# Fitting a nanobody to a bacterial DUF1869 domain

How does a binder grip a surface that is both oily and charged? The target here, a bacterial DUF1869 domain-containing protein, presents strands and helices on which hydrophobic side chains lie among aspartates and lysines. Covering the former sheds water favourably, while covering the latter is costly unless they find polar partners.

Target sequence: MNDENKGFLLELINESNGLKAEKLFLNPKKLYIPEIAAEEIALLVSELDGKEKINDAALMVTMTNKNNGVSVDKDVDSAAELADAENAAQIVKDLINIIRGYDMDEETNICGW

Starting nanobody sequence: QVQLQESGGGLVQAGGSLRLSCAASGIAISTVAVAWYRQTPGKQRERIAIIYVNGGINYVDSVKGRFTISRDDAKNTMYLQMNSLIPEDTAVYYCNLIPTTPNPRVHFWGRGTQVTVSS

Structure prediction before any mutation:
Amino acid sequence: MNDENKGFLLELINESNGLKAEKLFLNPKKLYIPEIAAEEIALLVSELDGKEKINDAALMVTMTNKNNGVSVDKDVDSAAELADAENAAQIVKDLINIIRGYDMDEETNICGW
Amino acid sequence: QVQLQESGGGLVQAGGSLRLSCAASGIAISTVAVAWYRQTPGKQRERIAIIYVNGGINYVDSVKGRFTISRDDAKNTMYLQMNSLIPEDTAVYYCNLIPTTPNPRVHFWGRGTQVTVSS
Repeated sequence: MNDENKGFLLELINESNGLKAEKLFLNPKKLYIPEIAAEEIALLVSELDGKEKINDAALMVTMTNKNNGVSVDKDVDSAAELADAENAAQIVKDLINIIRGYDMDEETNICGW
Repeated sequence: QVQLQESGGGLVQAGGSLRLSCAASGIAISTVAVAWYRQTPGKQRERIAIIYVNGGINYVDSVKGRFTISRDDAKNTMYLQMNSLIPEDTAVYYCNLIPTTPNPRVHFWGRGTQVTVSS
């Protein structure tokens, strides 16, 4: 029983102006699917660009496990790195793999993670 | 497993003081940069104070002269002394440990402690 799963927060931040876009995932396992991860990143890029044109600004991709307070940041040089679907998916996968290394909760009601 | 536990928050009148504590386990705070952040609803977390591994200290302008960050390596605990509090200091305060790996960079966060400053 998974009564207080706070989820995983994926954030994209424009480092030149501090604006951000974000989405909460209660089940982050679907983000291992490259097409899904790339689509979610593209949506965040589009949202952020709609607030203020990104152009060539540096961005930061962040994943936070809200259940244990671990965050992992990845700086990217520009939106072009995220426009490549394979690269976007790899970045998300790398963040998830690192954040999972801090999950020590093997005897709780939370299955499979 | 790295764990952080903040304490010392609460309700205080403007002009008052609070001391926040952050006890760490699973990592020696002497080996990492240590920082305090604060966050109000709907805004980004703001780093307000940091002690670098080499002991250098930096504050944002809004807290300079009023807040003092410190650490006790023997107790594996960091502190934030907050004096001359104003209502604008009302926020959730988080302690944060920043290991030296720069990209991707891992942060360890506490659960936060609420500070409320009444006028």

Every structure and outcome here comes from computation, with nothing measured in the laboratory. Residues are numbered sequentially along each chain, not by an antibody scheme. Each candidate is made from, and compared with, the best design so far, called the reference. The first reference is the starting nanobody, which has no reliably predicted position on the target.

## Candidate 1: P99R and V106I

True or false: with P99R and V106I, the nanobody is predicted to bind less tightly than the reference.

Prediction: False; it binds more tightly and becomes the reference.

Both substitutions lie in CDR3, the third binding loop, and the complex now settles into a credible arrangement. Ile106 nestles against the target's Val72, Ile98 and Tyr102, a hydrophobic patch that plausibly suits its extra carbon. Arg99 only grazes Tyr102. This pair cannot show which change matters more.

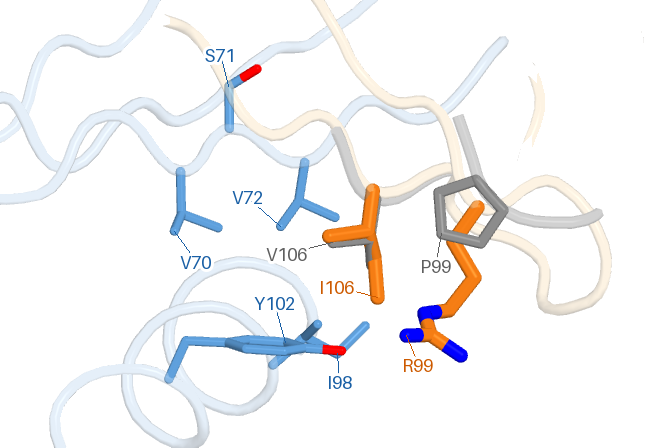
V106I and P99R near target Val72, Ile98 and Tyr102, with old side chains gray, new ones orange and target residues blue. Here and below, any dashes link polar atoms that lie close in one sampled model; only those that persist from model to model count as bonds in the text.

## Candidate 2: P104V

If we introduce P104V, should we expect the binder to improve?

Prediction: Yes, a large improvement is expected, and Val104 is carried forward.

In CDR3, Pro104 rests on the target's Val72, Lys74, Leu95 and Ile98. Valine trades Leu95 for Asp73, while binder Gln44 leaves target Lys20. That small exchange hardly explains the gain. Valine favours extended backbones, so it may help the loop lie along the target's strand.

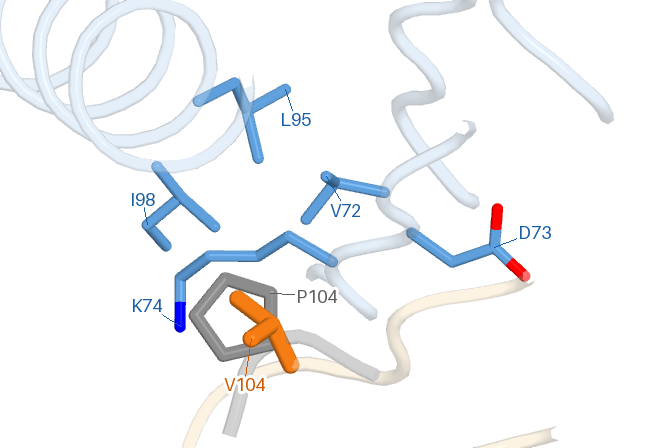
P104V with target Val72, Asp73, Lys74, Leu95 and Ile98.

## Candidate 3: R105I and I106T

Is the variant with R105I and I106T worth pursuing for binding?

Prediction: No, it binds far worse.

The model no longer places the nanobody with confidence. In the reference, CDR3's Arg105 forms a backbone hydrogen bond with target Asp73 and salt bridges with Asp73 and Asp75. Isoleucine cannot pair with those charges, and threonine brings a hydroxyl to the oily patch under Ile106. Either could be responsible.

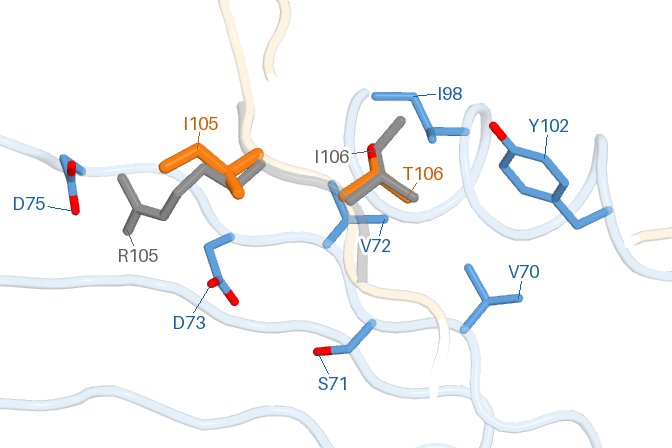
R105I and I106T with target Val72, Asp73, Asp75, Ile98 and Tyr102.

## Candidate 4: G56R

Is G56R an upgrade?

Prediction: No, more of a sidegrade, so the reference stands.

Position 56 is in CDR2, and neither glycine nor arginine touches the target consistently, so the added charge seems to have no partner. Binder Arg99 loses a hydrogen bond to target Tyr102 at no evident cost.

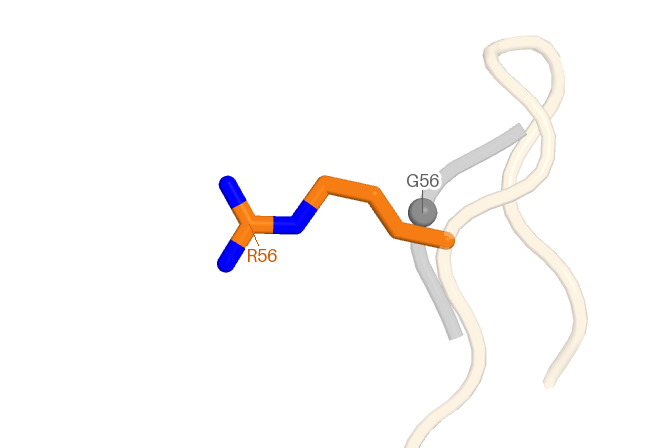
G56R, with no target residue close enough to draw.

## Candidate 5: N58E

Does N58E favour binding or disfavour it?

Prediction: Neither, it seems, and Asn58 stays.

This CDR2 position makes no lasting target contact as asparagine or as glutamate. A negative charge here appears to matter as little as a positive one at 56.

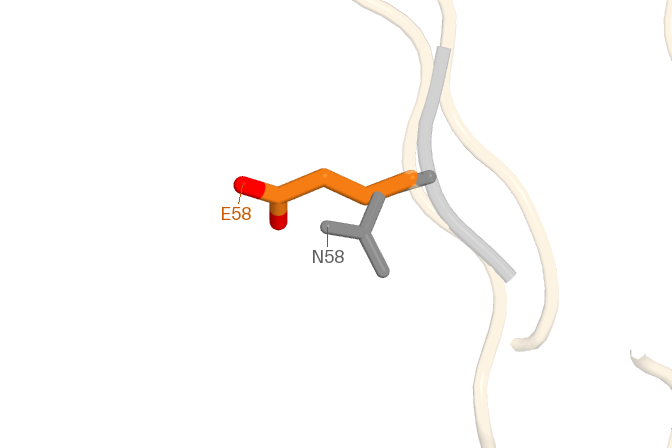
N58E, with no target residue near enough to show.

## Candidate 6: N54D and N103Y

Suppose you are reviewing a panel of designs: do N54D and N103Y make the binder stick better?

Prediction: Yes, binding improves, and both substitutions enter the reference.

In CDR3, Asn103 only brushes the target's Asp73 and Lys74. Tyr103 lies against Lys74 and Asp94 and hydrogen-bonds to Asp94, pairing a broad ring with a polar tip. Position 54, in CDR2, has no stable contact before or after. Tyrosine is the likelier contributor, although this pair does not isolate it.

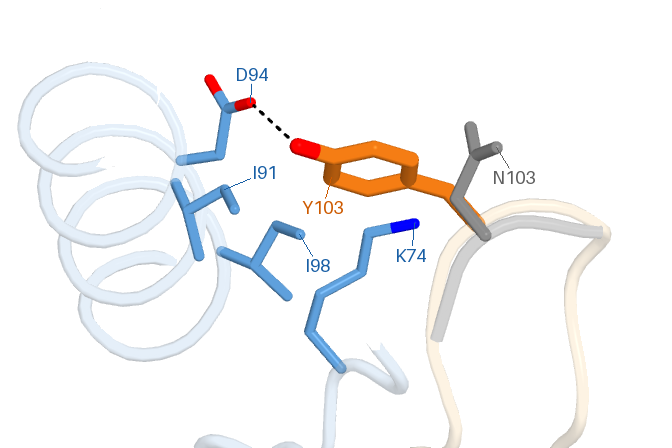
N103Y with target Lys74, Ile91, Asp94 and Ile98.

## Candidate 7: I106Y and H107L

True or false: I106Y with H107L weakens predicted binding.

Prediction: True, and by a wide margin.

Tyr106 keeps the target's Ile98 and Tyr102 but loses Val72, perhaps because a ring fits the space poorly. Next along CDR3, His107 hydrogen-bonds to target Asp73 and pairs its backbone with Ser71. Leucine retains the backbone bond and rests on Ser71, but its side chain offers Asp73 no donor.

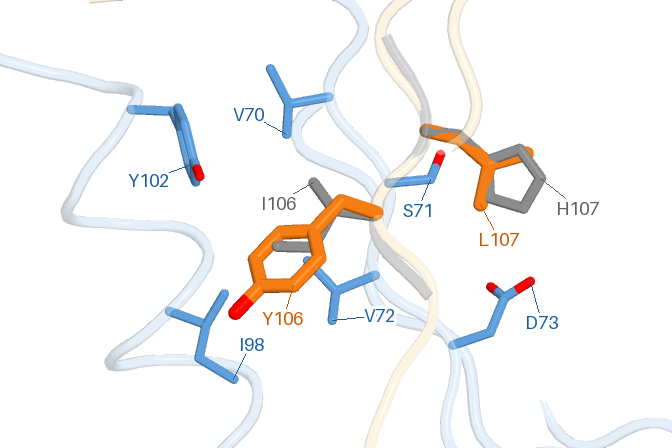
I106Y and H107L with target Ser71, Val72, Asp73, Ile98 and Tyr102.

## Candidate 8: R99P and Y103N

If we introduce R99P and Y103N, should we expect an improvement?

Prediction: No, expect a steep decline.

Both positions revert to their starting residues. Asn103 gives up the target's Asp94 and just skims Lys74, and binder Val104 loses Asp73. Pro99 lacks even arginine's light touch on target Tyr102, and its rigid ring may reshape the loop.

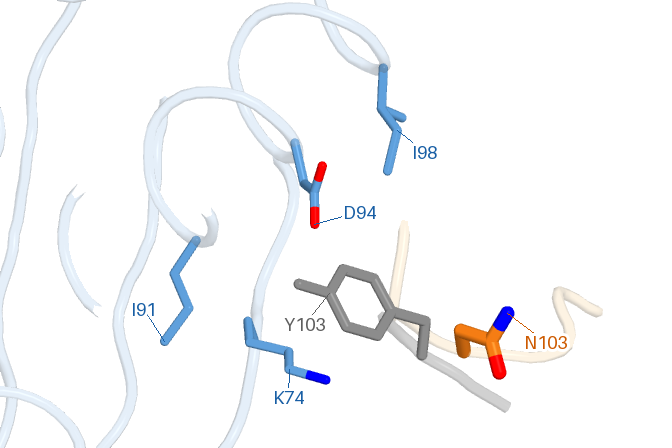
Y103N with target Lys74, Ile91, Asp94 and Ile98.

## Candidate 9: R105K and I106L

Is the variant with R105K and I106L worth pursuing?

Prediction: No, it binds worse.

Lys105 keeps the backbone bond to target Asp73 but loses the packing there and both salt bridges. Leu106 touches the same three residues as isoleucine. The contacts suggest that arginine's broad guanidinium group bridges the aspartates better than lysine's amine, though a subtler misfit of leucine remains possible.

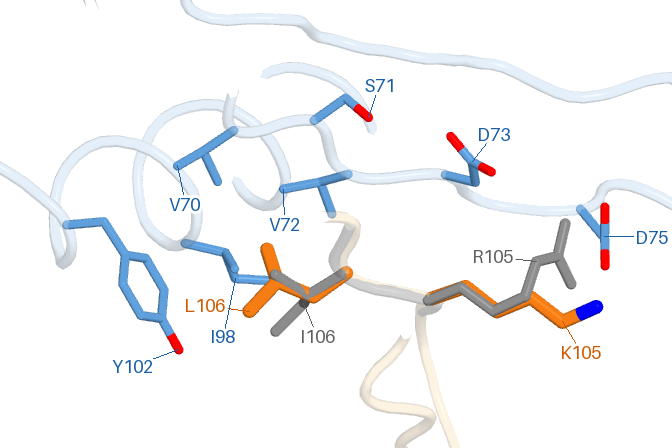
R105K and I106L with target Val72, Asp73, Asp75, Ile98 and Tyr102.

## Candidate 10: R105H and H107Q

Are R105H and H107Q together an upgrade?

Prediction: No, a downgrade.

His105, shorter than arginine and usually neutral, keeps only the backbone bond to target Asp73. Gln107 preserves both of histidine's hydrogen bonds, so suspicion falls on the missing salt bridges. Neighbours also shift: binder Ile106 leaves target Val72, and binder Trp109 loses its hydrogen bond to target Ser71.

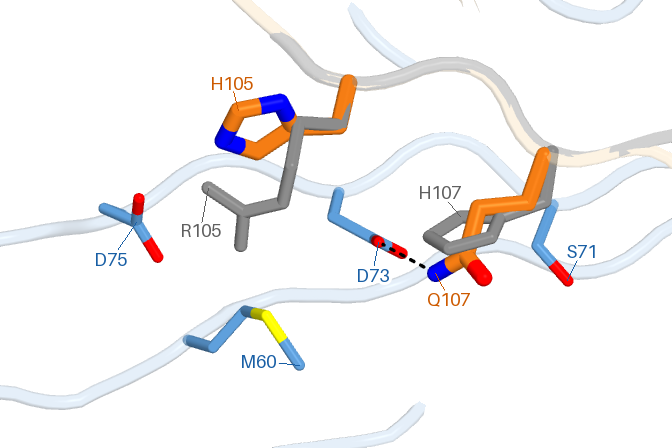
R105H and H107Q with target Met60, Ser71, Asp73 and Asp75.

## Candidate 11: H107F

Does H107F favour binding or disfavour it?

Prediction: It disfavours binding.

Phenylalanine keeps the backbone pairing with target Ser71 and leans on that residue, but loses the hydrogen bond to Asp73. Binder Trp109 also loses its hydrogen bonds to target Gly69 and Ser71. This lone substitution suggests that 107 needs a polar group, which an oily ring cannot supply.

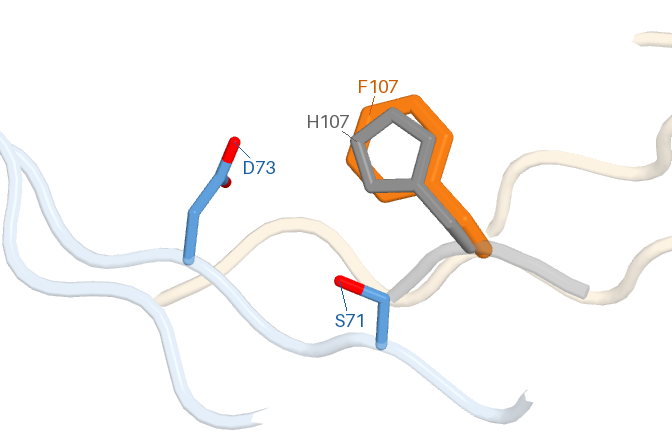
H107F with target Ser71 and Asp73.

## Candidate 12: Y103I and I106Y

Do Y103I and I106Y make the binder stick better?

Prediction: No, they make binding much worse.

No dependable bound arrangement emerges, so new contacts cannot be read. Isoleucine lacks the hydroxyl that Tyr103 can offer target Asp94, and Tyr106 may crowd the patch around target Val72. Their separate effects are unknown.

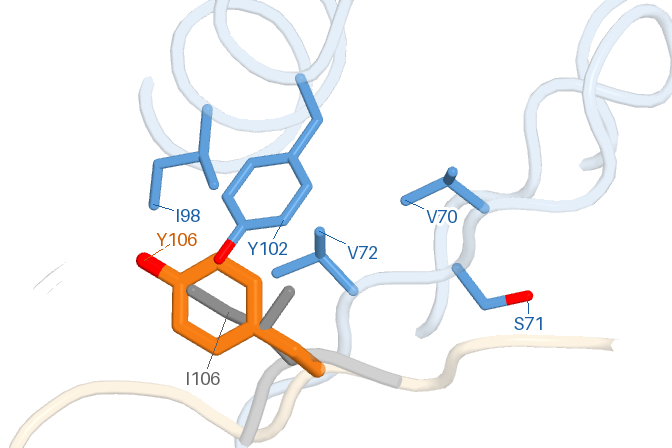
I106Y with target Val72, Ile98 and Tyr102.

## Candidate 13: V104I and I106T

True or false: the variant with V104I and I106T is predicted to bind less tightly.

Prediction: True, far less tightly.

Ile104 retains the target's Lys74 and Ile98 but loses Val72 and Asp73, while the smaller Thr106 loses Ile98. Binder Tyr103, though unchanged, lets go of target Lys74 and Asp94. Altering size at these two positions may unseat the neighbouring part of the loop.

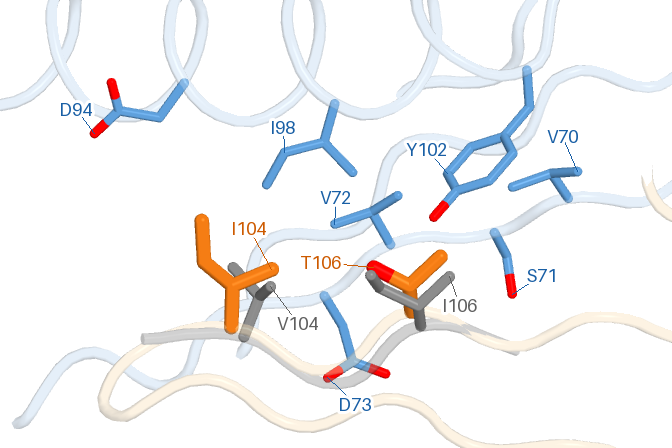
V104I and I106T with target Val72, Asp73, Asp94, Ile98 and Tyr102.

## Candidate 14: Y103N

If we introduce Y103N alone, should we expect the binder to improve?

Prediction: No, expect a decline.

Asn103 loses the target's Asp94 and merely brushes Asp73 and Lys74. Binder Val104 leaves target Lys74, while binder Gln44 regains target Lys20. Because Asp54 is still present, this isolates a benefit from Tyr103. The steeper fall in candidate 8 suggests that Arg99 also helps, although its faint contact does not explain how.

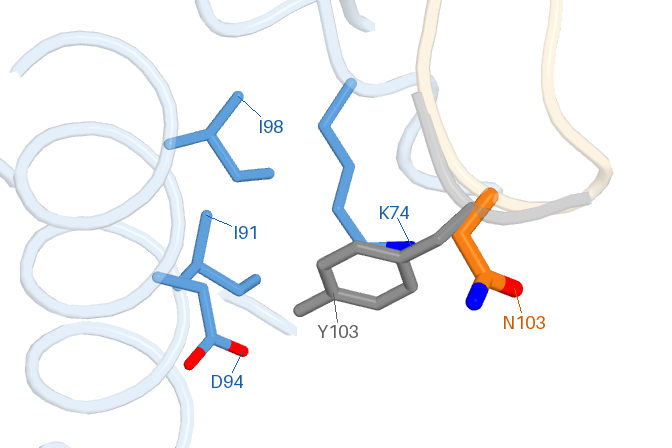
Y103N beside target Lys74, Ile91, Asp94 and Ile98.

## Candidate 15: Y103D and I106T

Is the variant with Y103D and I106T worth pursuing for binding?

Prediction: No, it binds much worse.

Asp103 makes only glancing contact with the target's Asp73 and Lys74 and loses Asp94, whose like charge may repel it. Thr106 again misses target Ile98. All three candidates containing I106T fare very poorly, but each carries a second substitution.

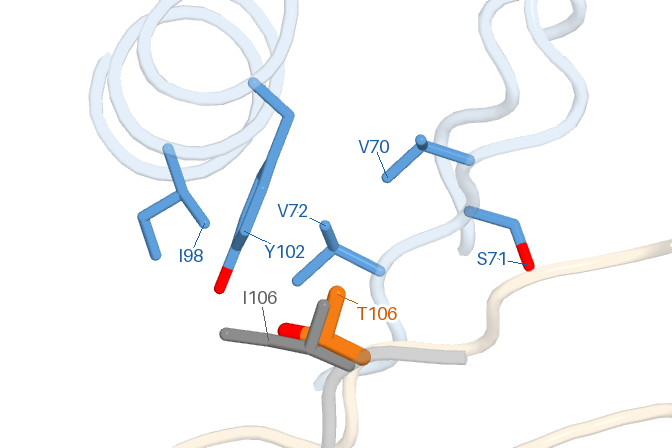
I106T with target Val72, Ile98 and Tyr102.

## Candidate 16: V104D

Is V104D an upgrade?

Prediction: No, a severe downgrade.

Asp104 still sits against the target's Val72 and Ile98 but loses Asp73 and Lys74, and binder Tyr103 detaches from Lys74 and Asp94. Pressing a carboxylate against hydrocarbon probably costs hydration with little return, since no salt bridge to Lys74 appears.

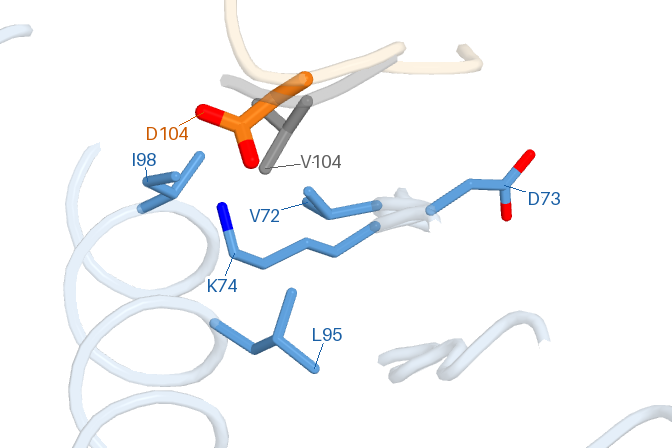
V104D with target Val72, Asp73, Lys74, Leu95 and Ile98.

## Candidate 17: Y103F and F108W

Do Y103F and F108W favour binding or disfavour it?

Prediction: They disfavour it.

Without a hydroxyl, Phe103 loses the target's Asp94 and scarcely meets Lys74, suggesting that the hydrogen bond helps seat the ring. At the end of CDR3, Phe108 covers target Val70 and Tyr102, whereas the bulkier tryptophan keeps only Tyr102. Either loss could explain the decline.

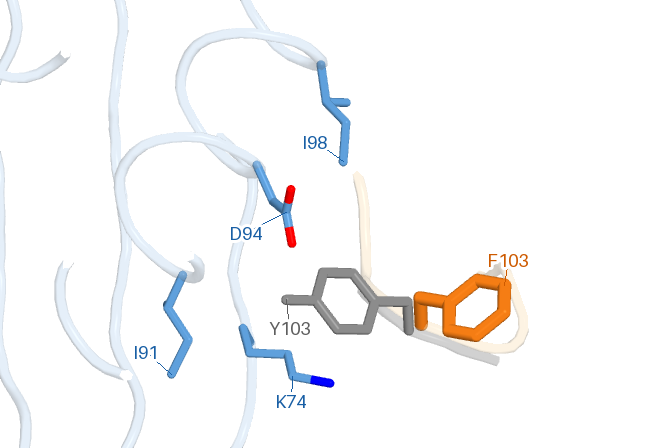
Y103F with target Lys74, Ile91, Asp94 and Ile98.

## What this target wants from a binder

The best design is candidate 6, carrying N54D, P99R, N103Y, P104V and V106I. It is predicted to bind far better than the start, with moderate confidence in the modelled interface.

Final sequence: QVQLQESGGGLVQAGGSLRLSCAASGIAISTVAVAWYRQTPGKQRERIAIIYVDGGINYVDSVKGRFTISRDDAKNTMYLQMNSLIPEDTAVYYCNLIRTTPYVRIHFWGRGTQVTVSS

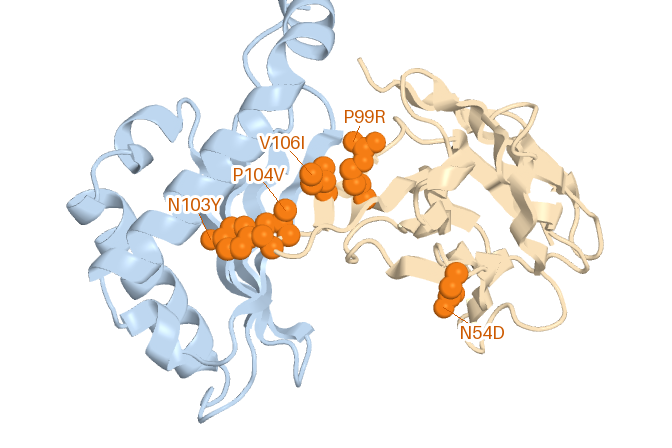
The whole final complex, with the target pale blue, the binder pale orange and side chains that differ from the start as orange spheres.

The predictions favour a CDR3 that runs along the target's strand, with the backbones of binder Arg105, His107 and framework Trp109 bonded to target Asp73, Ser71 and Gly69, respectively. Binder Gln1 adds a contact with target Asp105.

Along this stretch, the favoured side chains alternate in character. Val104, Ile106 and Phe108 supply hydrophobic shapes for the patch formed by target Val70, Val72, Ile98 and Tyr102. Between them, Arg105 pairs with target Asp73 and Asp75, and His107 gives Asp73 a hydrogen-bonding partner. Tyr103 reaches to the helix, with a ring for target Lys74 and a hydroxyl for Asp94. Arg99 appears worth keeping, while the CDR2 positions tested show no clear role.

The predictions argue against negative charge at 104, asparagine at 103 and a purely hydrophobic side chain at 107. They also discourage replacing Arg105, making 106 polar or bulky, and enlarging 104 or 108, though these lessons rest on paired substitutions and are less certain.